The target was a death-on-curing family protein from Corynebacterium.

Target sequence: MDIRQVFSLEVIKPLLEELGFVARDWGLVDAALQPPFSTFGGHEFYPDAFSKTAALISSIEDGHPFIDGNKRVGLYLATLMLKAHGLDSFRVPDDEFFDILCRSARGELDVGEIAALLRRHFPSTPGWS

Starting antibody Fv, with heavy and light chains each numbered sequentially: VH: QVQLVQSGAEVKKPGSSVKVSCKASGDVSDYAITSWVRQAPGQGLEWMGGILLTYGTVNYAPKFQDTVTITADKSTNTVYMEMRSLRSEDTAVYYCASMQPYPNRSKRKMPWGQGTLVTVSS VL: QSALTQPASVSGSPGQSITISCTGTSSDVLGYAVVSWYQQHPGKAPKLMIFDVSIRPSGVSNRFSGSKSGNTASLTISGLQVEDEADYYCSSGSTSKKYAVFGGGTKLTVL

Predicted structure:
């Protein structure tokens, strides 16, 4: 299953409902899931795991698609994005993830800064991540 | 808030090359995609190629793959398009346009440069 | 070689709604491809009106809407105004071929 399919509303909605999250509008959730996979002119805007995860975090915290728990949903989905790319998401401590989510919600971090903060937890090895 | 300013008009002879610049000012995203689009007199728009600024990755339309080179200089926020082996049918206005990929839909914009007329004649 | 077909011209009266079509080949324009729409007044650079099929960038009137069904994308302009008279181009990016194409353009006349 390709990563874009993993983050389709068809796949994500049942997972989040099982975890007890209540969306304001599932259309808002769908809209928050799209930015990491945005393309233009045959390019992906966010071609790597860290930029995709950063875009996802920014989209969730900016859009506020859930009545409550947007930061916890952000953590869950960011973890899933890293895992979907074959990365060990446990390398990023939950408290650091939450700090990133809080700072993003306050407008203190852009996508590039979020991506850099995440990348620091993954040693430089040859590869596509 | 991003503005694109292109280099001035050029008159070229067949067989020569031209290099058009596109300088961005303002709050330019590192993840912007800058495209080159041309328009011959009285004709429609023709997509030539685009560059993802973060990685310098370039895609070209097949027609231009062998004659066009797109590059970027991040230190000056400038994208360049060089076209070689010019022919009279390459006479056109050449535009740059930069898609800004803000996650917030209300902030997404695509500024265009003013266009650069390149005239190819003997 | 572009496979996006637009009508050469469309006309409407002020206050009416009009739709401009953009039809691709069956396989590569309208599967998972994204569609953009551009407005161009004479002597001016194009302006992005719609991207990702239906999304309006900031500063674009809500009278402009986009949709896609099967192999056809559509731009709809409601409440037609005289300043809407322009050329309109669709564009699609092919993720498999990693480049974009423009349709041939549609001249909108407001009568």
């Amino acid at each position: 299953m390709d990563i874009r399919q993993v983050f389709s509303l068809e796949v994500i909605k049942p997972l989040l409902e099982e975890l007890g999250f209540v969306a304001r509008d599932w259309g808002l959730v769908d809209a928050a899931l799209q930015p990491p996979f945005s393309t233009f002119g045959g390019h992906e805007f966010y071609p790597d795991a860290f930029s995709k995860t950063a875009a996802l975090i920014s989209s969730i915290e900016d859009g506020h698609p859930f009545i409550d728990g947007n930061k916890r949903v952000g953590l869950y989905l960011a973890t899933l994005m890293l895992k979907a790319h074959g990365l060990d998401s446990f390398r990023v401590p939950d408290d650091e993830f939450f700090d990133i989510l809080c700072r993003s919600a306050r407008g203190e971090l852009d996508v590039g800064e979020i991506a850099a903060l995440l990348r620091r937890h993954f040693p430089s090895t040859p590869g596509w991540s | 808030q991003v503005q694109l300013v292109q280099s001035g008009a050029e008159v070229k002879k067949p067989g020569s090359s031209v290099k058009v610049s596109c300088k961005a000012s303002g709050d330019v995203s590192d993840y912007a995609i800058t495209s080159w689009v041309r328009q011959a007199p009285g004709q429609g728009l023709e997509w030539m190629g685009g560059i993802l600024l973060t990685y310098g990755t370039v895609n070209y339309a097949p027609k231009f793959q062998d004659t066009v080179t797109i590059t970027a200089d991040k230190s000056t926020n400038t994208v360049y398009m060089e076209m070689r082996s010019l022919r009279s049918e390459d006479t056109a206005v050449y535009y740059c346009a930069s898609m800004q990929p803000y996650p917030n839909r209300s902030k997404r914009k695509m500024p265009w440069g003013q266009g650069t007329l390149v005239t190819v004649s003997s | 070689q572009s496979a996006l077909t637009q009508p050469a011209s469309v006309s409407g009266s002020p206050g009416q709604s009009i739709t401009i079509s953009c039809t691709g080949t069956s396989s590569d324009v309208l599967g998972y491809a994204v569609v953009s729409w551009y407005q161009q007044h004479p002597g001016k650079a194009p302006k992005l009106m719609i991207f990702d099929v239906s999304i309006r960038p900031s500063g674009v009137s809500n009278r402009f809407s986009g949709s896609k069904s099967g192999n056809t994308a559509s731009l709809t302009i409601s409440g037609l105004q005289v300043e809407d008279e322009a050329d309109y181009y669709c564009s699609s990016g092919s993720t498999s071929k990693k480049y974009a194409v423009f349709g041939g353009g549609t001249k909108l006349t407001v009568l």

All structures and binding outcomes described here were computed rather than measured.

## Step 1: Light Asp52

For light Asp52→Asn, in CDR-L2, the predicted verdict on binding was neutral. The aspartate had only grazed target Thr39, and the uncharged asparagine made no lasting contact. Elsewhere, heavy Tyr102 met target Pro35 and light Phe51 met target Phe40, while heavy Arg108 lost its hydrogen bond to target Ser38. The charge at this peripheral position appeared to matter little. The starting design remained the running best.

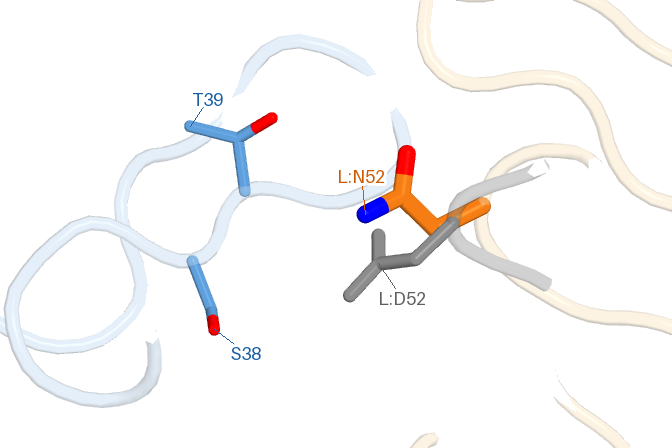
Light Asp52→Asn beside target Ser38 and Thr39, with the old side chain in gray, the new one in orange and target residues in blue. Dashes in these pictures mark polar contacts in a single prediction; the description keeps to bonds found in a majority of the models.

## Step 2: Heavy Ile33

In simulations of the complex, the heavy Ile33→Glu variant was predicted to bind far less favorably than the running best. The isoleucine, in CDR-H1, had nestled against Phe40, His43 and Phe45 on a target loop. The variant could not be placed reliably on the target. A carboxylate is costly to strip of water, and this aromatic patch probably offered little in return. Isoleucine was kept.

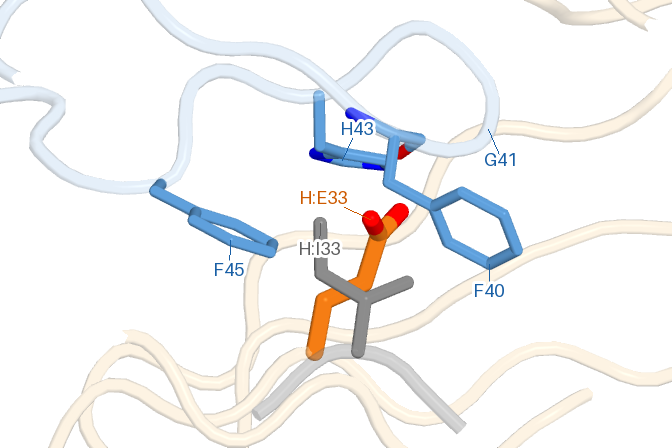
Heavy Ile33→Glu with target Phe40, Gly41, His43 and Phe45.

## Step 3: Light Lys98

Light Lys98→Thr, in CDR-L3, was predicted to weaken the interaction. Both the long, positive lysine and the short, neutral threonine merely brushed target Gly42, so the contacts did not explain the loss. The edit was dropped.

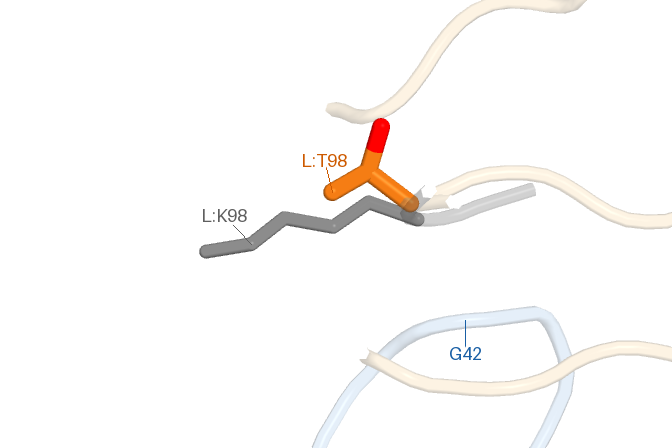
Light Lys98→Thr near target Gly42.

## Step 4: Heavy Met110

For the heavy Met110→Val variant, modelled binding deteriorated. The methionine had reached from CDR-H3 to the ring of target Phe40, whereas valine held no stable contact. New contacts from heavy Trp47, Pro101 and Arg105, to target Gly41, Tyr46 and Pro35 respectively, did not make up the difference. Valine is also nonpolar, so what it lacked was probably methionine's length and flexibility. Methionine stayed.

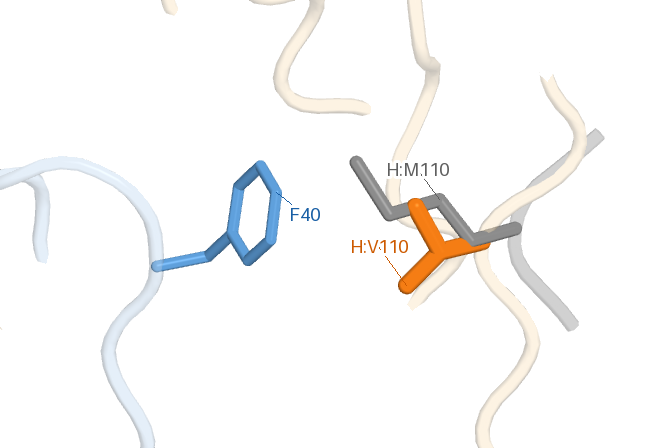
Heavy Met110→Val with target Phe40.

## Step 5: Heavy Gly50 and light Tyr32

The computed outcome of heavy Gly50→Met together with light Tyr32→Leu was a large loss. At light position 32, in CDR-L1, neither residue engaged the target consistently. In CDR-H2, the glycine had lain just within reach of target His43, and the methionine now pressed against it. Meanwhile heavy Leu52 lost its contact with His43, heavy Thr57 its backbone hydrogen bond to that residue, and heavy Asn59 its hydrogen bond to the backbone of target Gly42.

The added bulk may have pushed the target loop away from these partners, although the paired edits could not be judged separately. Neither was carried forward.

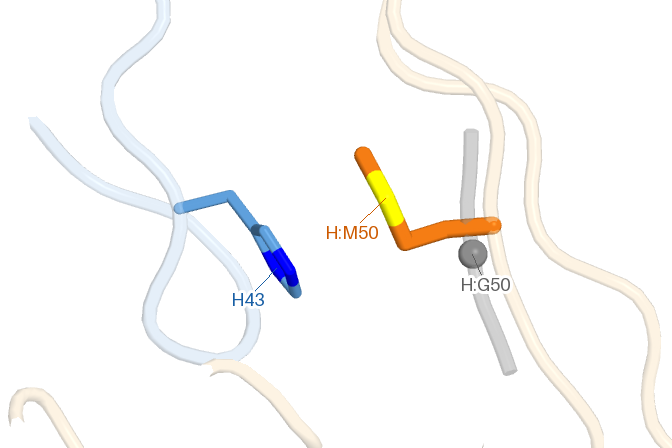
Heavy Gly50→Met against target His43.

## Step 6: Heavy Ile33

For heavy Ile33→Ser, the predicted verdict was strongly unfavorable. The isoleucine's contacts with target Phe40, His43 and Phe45 gave way to a complex with no dependable arrangement. Serine is small and uncharged, so the loss with glutamate was unlikely to reflect charge alone. Both results suggested a need for nonpolar surface against these rings. The running best was unchanged.

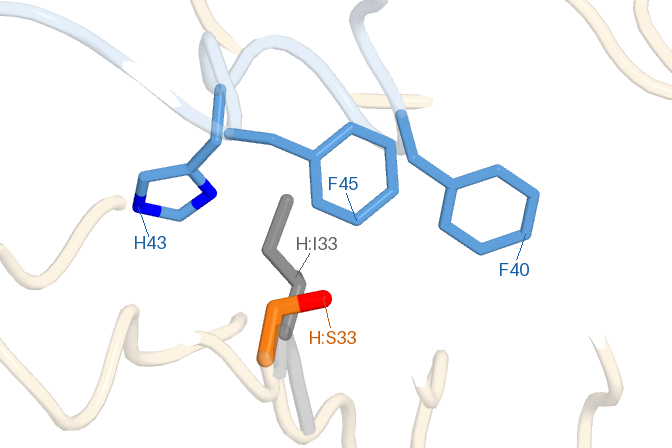
Heavy Ile33→Ser, laid onto the earlier design's pose, with target Phe40, His43 and Phe45.

## Step 7: Heavy Asn104

In the modelled complex, the heavy Asn104→Arg variant was expected to bind about as favorably as the running best. The asparagine, in CDR-H3, had formed a hydrogen bond with Asp62 on a target helix. Arginine can pair with a carboxylate, but here it only skimmed Asp62. Giving up the hydrogen bond seemed to cost little, and the opposite charge brought no evident gain. Asparagine was retained.

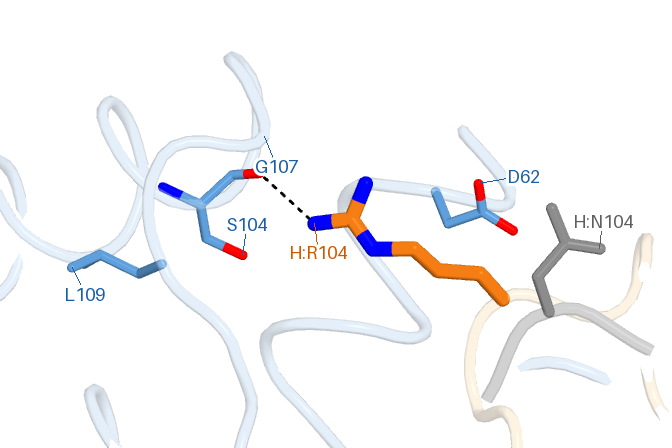
Heavy Asn104→Arg among target Asp62, Ser104, Gly107 and Leu109.

## Step 8: Heavy Leu52

Heavy Leu52→Trp was predicted to weaken the interaction greatly. The leucine, in CDR-H2, had fitted against target His43, Phe45 and Pro47. With tryptophan, no trustworthy binding geometry emerged. The broad, rigid indole was probably too large for the space along this loop, and the edit was discarded.

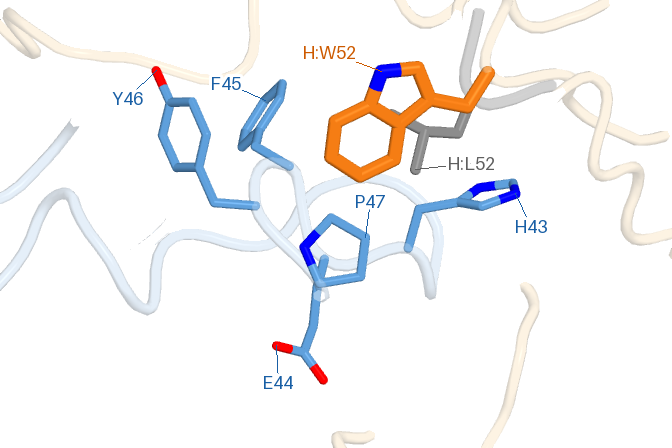
Heavy Leu52→Trp, laid onto the earlier design's pose, beside the target stretch from His43 to Pro47.

## Step 9: Heavy Leu52

For the heavy Leu52→Phe variant, computed binding deteriorated sharply. Again the position of the antibody on the target became uncertain. Phenylalanine is smaller than tryptophan and thoroughly nonpolar, yet it did not stand in for leucine against target His43, Phe45 and Pro47. The site appeared to select for shape as well as hydrophobicity. Leucine remained.

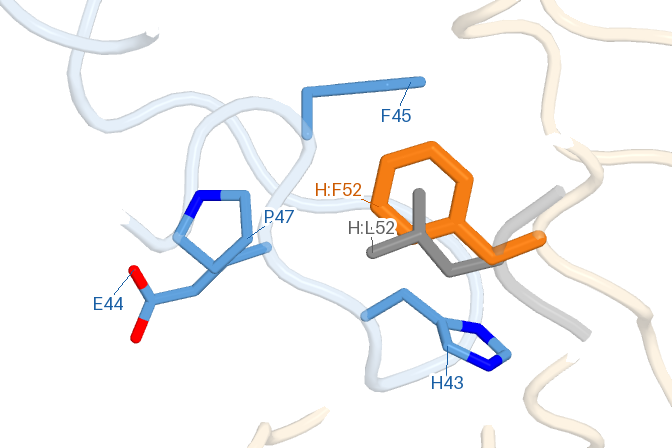
Heavy Leu52→Phe with target His43, Glu44, Phe45 and Pro47.

## Step 10: Heavy Ile33 and light Gly93

The predicted outcome of heavy Ile33→Val together with light Gly93→Asp was an improvement. Valine kept the isoleucine's contacts with target His43 and Phe45 but no longer reached Phe40. In CDR-L3, where the glycine had scarcely met target Gly42, the aspartate lay against Phe40 and Gly41 and formed hydrogen bonds to the backbone of Gly41 and Gly42.

Nearby, heavy Trp47 gained contact with target Gly41, and heavy Asn59 a hydrogen bond to its backbone. A backbone hydrogen bond to target His43 now came from heavy Gly50 instead of Thr57.

Exposed backbone amides in a glycine-rich loop are natural partners for a carboxylate, while valine preserved the nonpolar character that glutamate and serine had lacked. Either edit or both could have produced the gain. The pair was carried forward as the new running best.

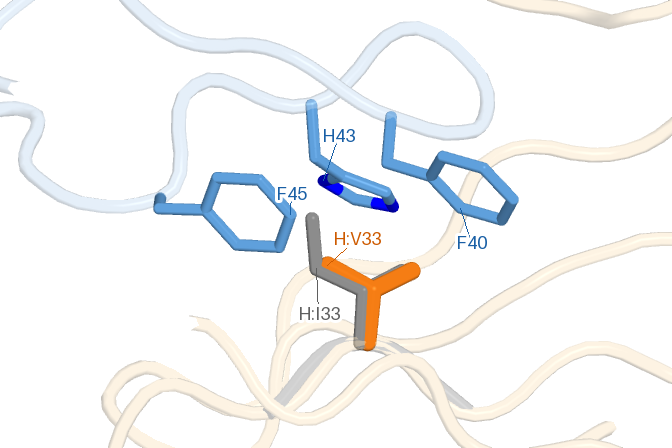
Heavy Ile33→Val with target Phe40, His43 and Phe45.

## Step 11: Light Thr95

For light Thr95→Tyr, in CDR-L3, the modelled verdict was neutral. The threonine had rested on target Thr39, and the longer tyrosine leaned on Glu44 instead. One contact seemed to have been traded for another of similar worth, so threonine was kept.

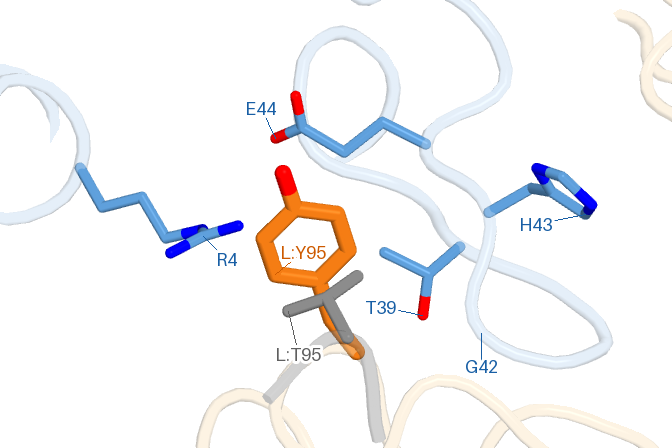
Light Thr95→Tyr near target Arg4, Thr39, Gly42, His43 and Glu44.

## Step 12: Heavy Arg108

In simulations, the heavy Arg108→Tyr variant was predicted to bind more favorably than the running best. The arginine, in CDR-H3, had donated a hydrogen bond to target Ser38, whereas the tyrosine settled against Phe45. Heavy Trp47 lost touch with target Gly41, and target Asp62 lost both its hydrogen bond to heavy Asn104 and a salt bridge to heavy Lys107.

Covering more of the phenylalanine with an aromatic ring apparently outweighed these losses, perhaps because water competes for polar partners at a protein surface. This variant became the running best.

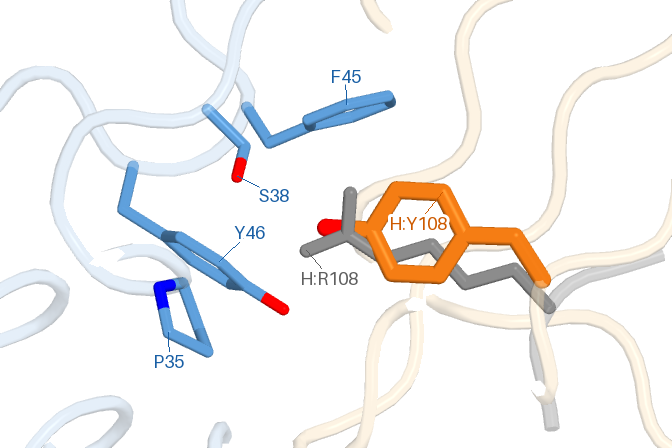
Heavy Arg108→Tyr with target Pro35, Ser38, Phe45 and Tyr46.

## Step 13: Heavy Tyr31 and Leu52

Heavy Tyr31→Asp combined with heavy Leu52→Phe was predicted to weaken the interaction severely. The tyrosine, in CDR-H1, had spanned target Tyr46, Ser51, Val111 and Gly112, but the short, charged aspartate made only glancing contact with Phe45. The phenylalanine retained leucine's contacts with target His43 and Phe45 and lost Pro47. The backbone hydrogen bond to His43 returned from heavy Gly50 to Thr57.

Removing the tyrosine's broad surface was plausibly costly. However, Leu52→Phe alone had caused a large loss in the starting design, so the share due to the aspartate remained unknown. Both edits were dropped.

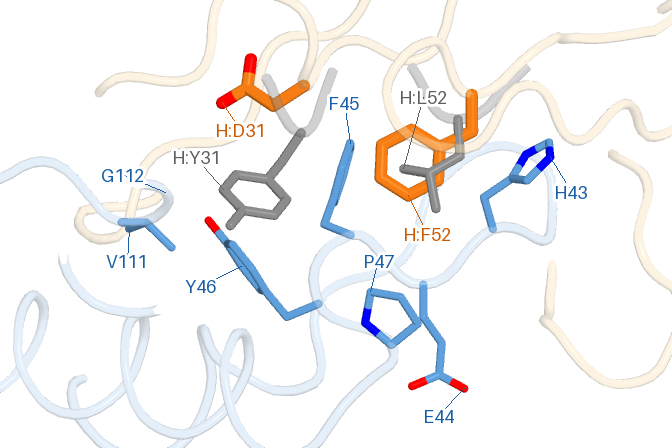
Heavy Tyr31→Asp and Leu52→Phe with target His43 to Pro47, Val111 and Gly112.

## Step 14: Heavy Leu52

For the heavy Leu52→Ser variant, predicted binding declined. Serine still touched target His43 but fell short of Phe45 and Pro47, and heavy Thr57 again replaced Gly50 in the backbone hydrogen bond to His43. Together with the aromatic variants, this suggested that leucine was long enough to fill the site and compact enough to avoid crowding it. The edit was not kept.

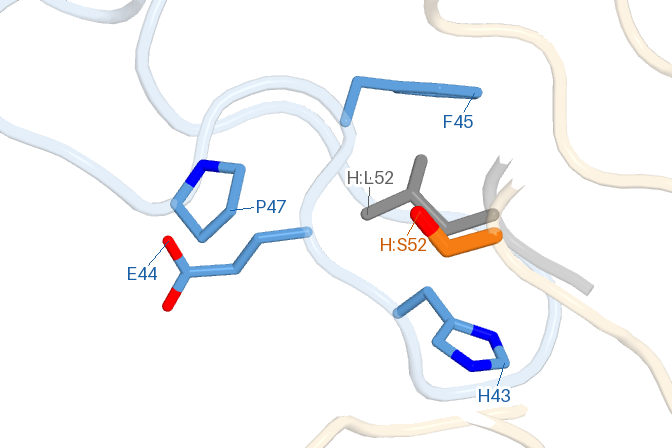
Heavy Leu52→Ser with target His43, Glu44, Phe45 and Pro47.

## The resulting design

The best design overall came from step 12 and carried heavy Ile33→Val, heavy Arg108→Tyr and light Gly93→Asp. It was predicted to bind far better than the starting design, with a confidently modelled interface.

Final sequence: VH: QVQLVQSGAEVKKPGSSVKVSCKASGDVSDYAVTSWVRQAPGQGLEWMGGILLTYGTVNYAPKFQDTVTITADKSTNTVYMEMRSLRSEDTAVYYCASMQPYPNRSKYKMPWGQGTLVTVSS VL: QSALTQPASVSGSPGQSITISCTGTSSDVLGYAVVSWYQQHPGKAPKLMIFDVSIRPSGVSNRFSGSKSGNTASLTISGLQVEDEADYYCSSDSTSKKYAVFGGGTKLTVL

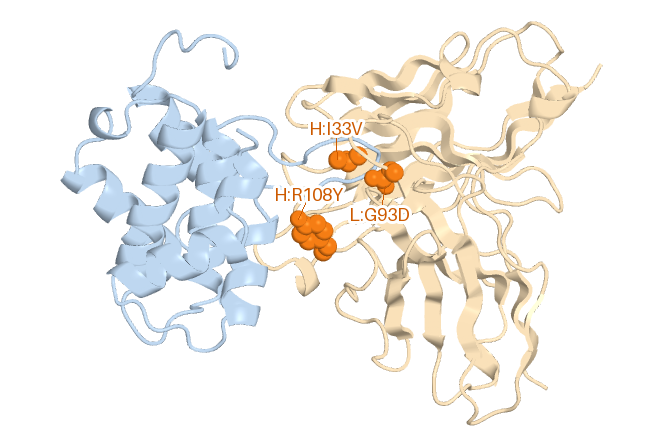
The whole final complex, with the target in pale blue, the binder in pale orange and the side chains that differ from the start as orange spheres.

The predictions favored a close, largely nonpolar fit around the target loop from Phe40 to Pro47. Target Phe45 was central, contacted by heavy Val33, Leu52, Met99, Pro101 and Tyr108, while heavy Met99 and Met110 covered Phe40. The preferred side chains were branched and aliphatic at heavy 33 and 52, aromatic at heavy 108, and long and nonpolar at heavy 110. Heavy Tyr31 extended the interface to target Val111 and Gly112.

Polar groups complemented this fit. Light Asp93 and heavy Asn59 bonded to the loop's backbone, heavy Gly50 and Asn59 to target His43, heavy Tyr55 to Asp48, and heavy Arg105 to Ser38. Bonds to target Asp62 appeared dispensable, and light 52 and 95 tolerated the edits tried.

The predictions disfavored polar or charged residues at heavy 33, aromatic rings or serine at heavy 52, a shortened side chain at heavy 110, and threonine at light 98. Bulk at heavy 50 and aspartate at heavy 31 were also suspect, although each was tested only alongside another edit.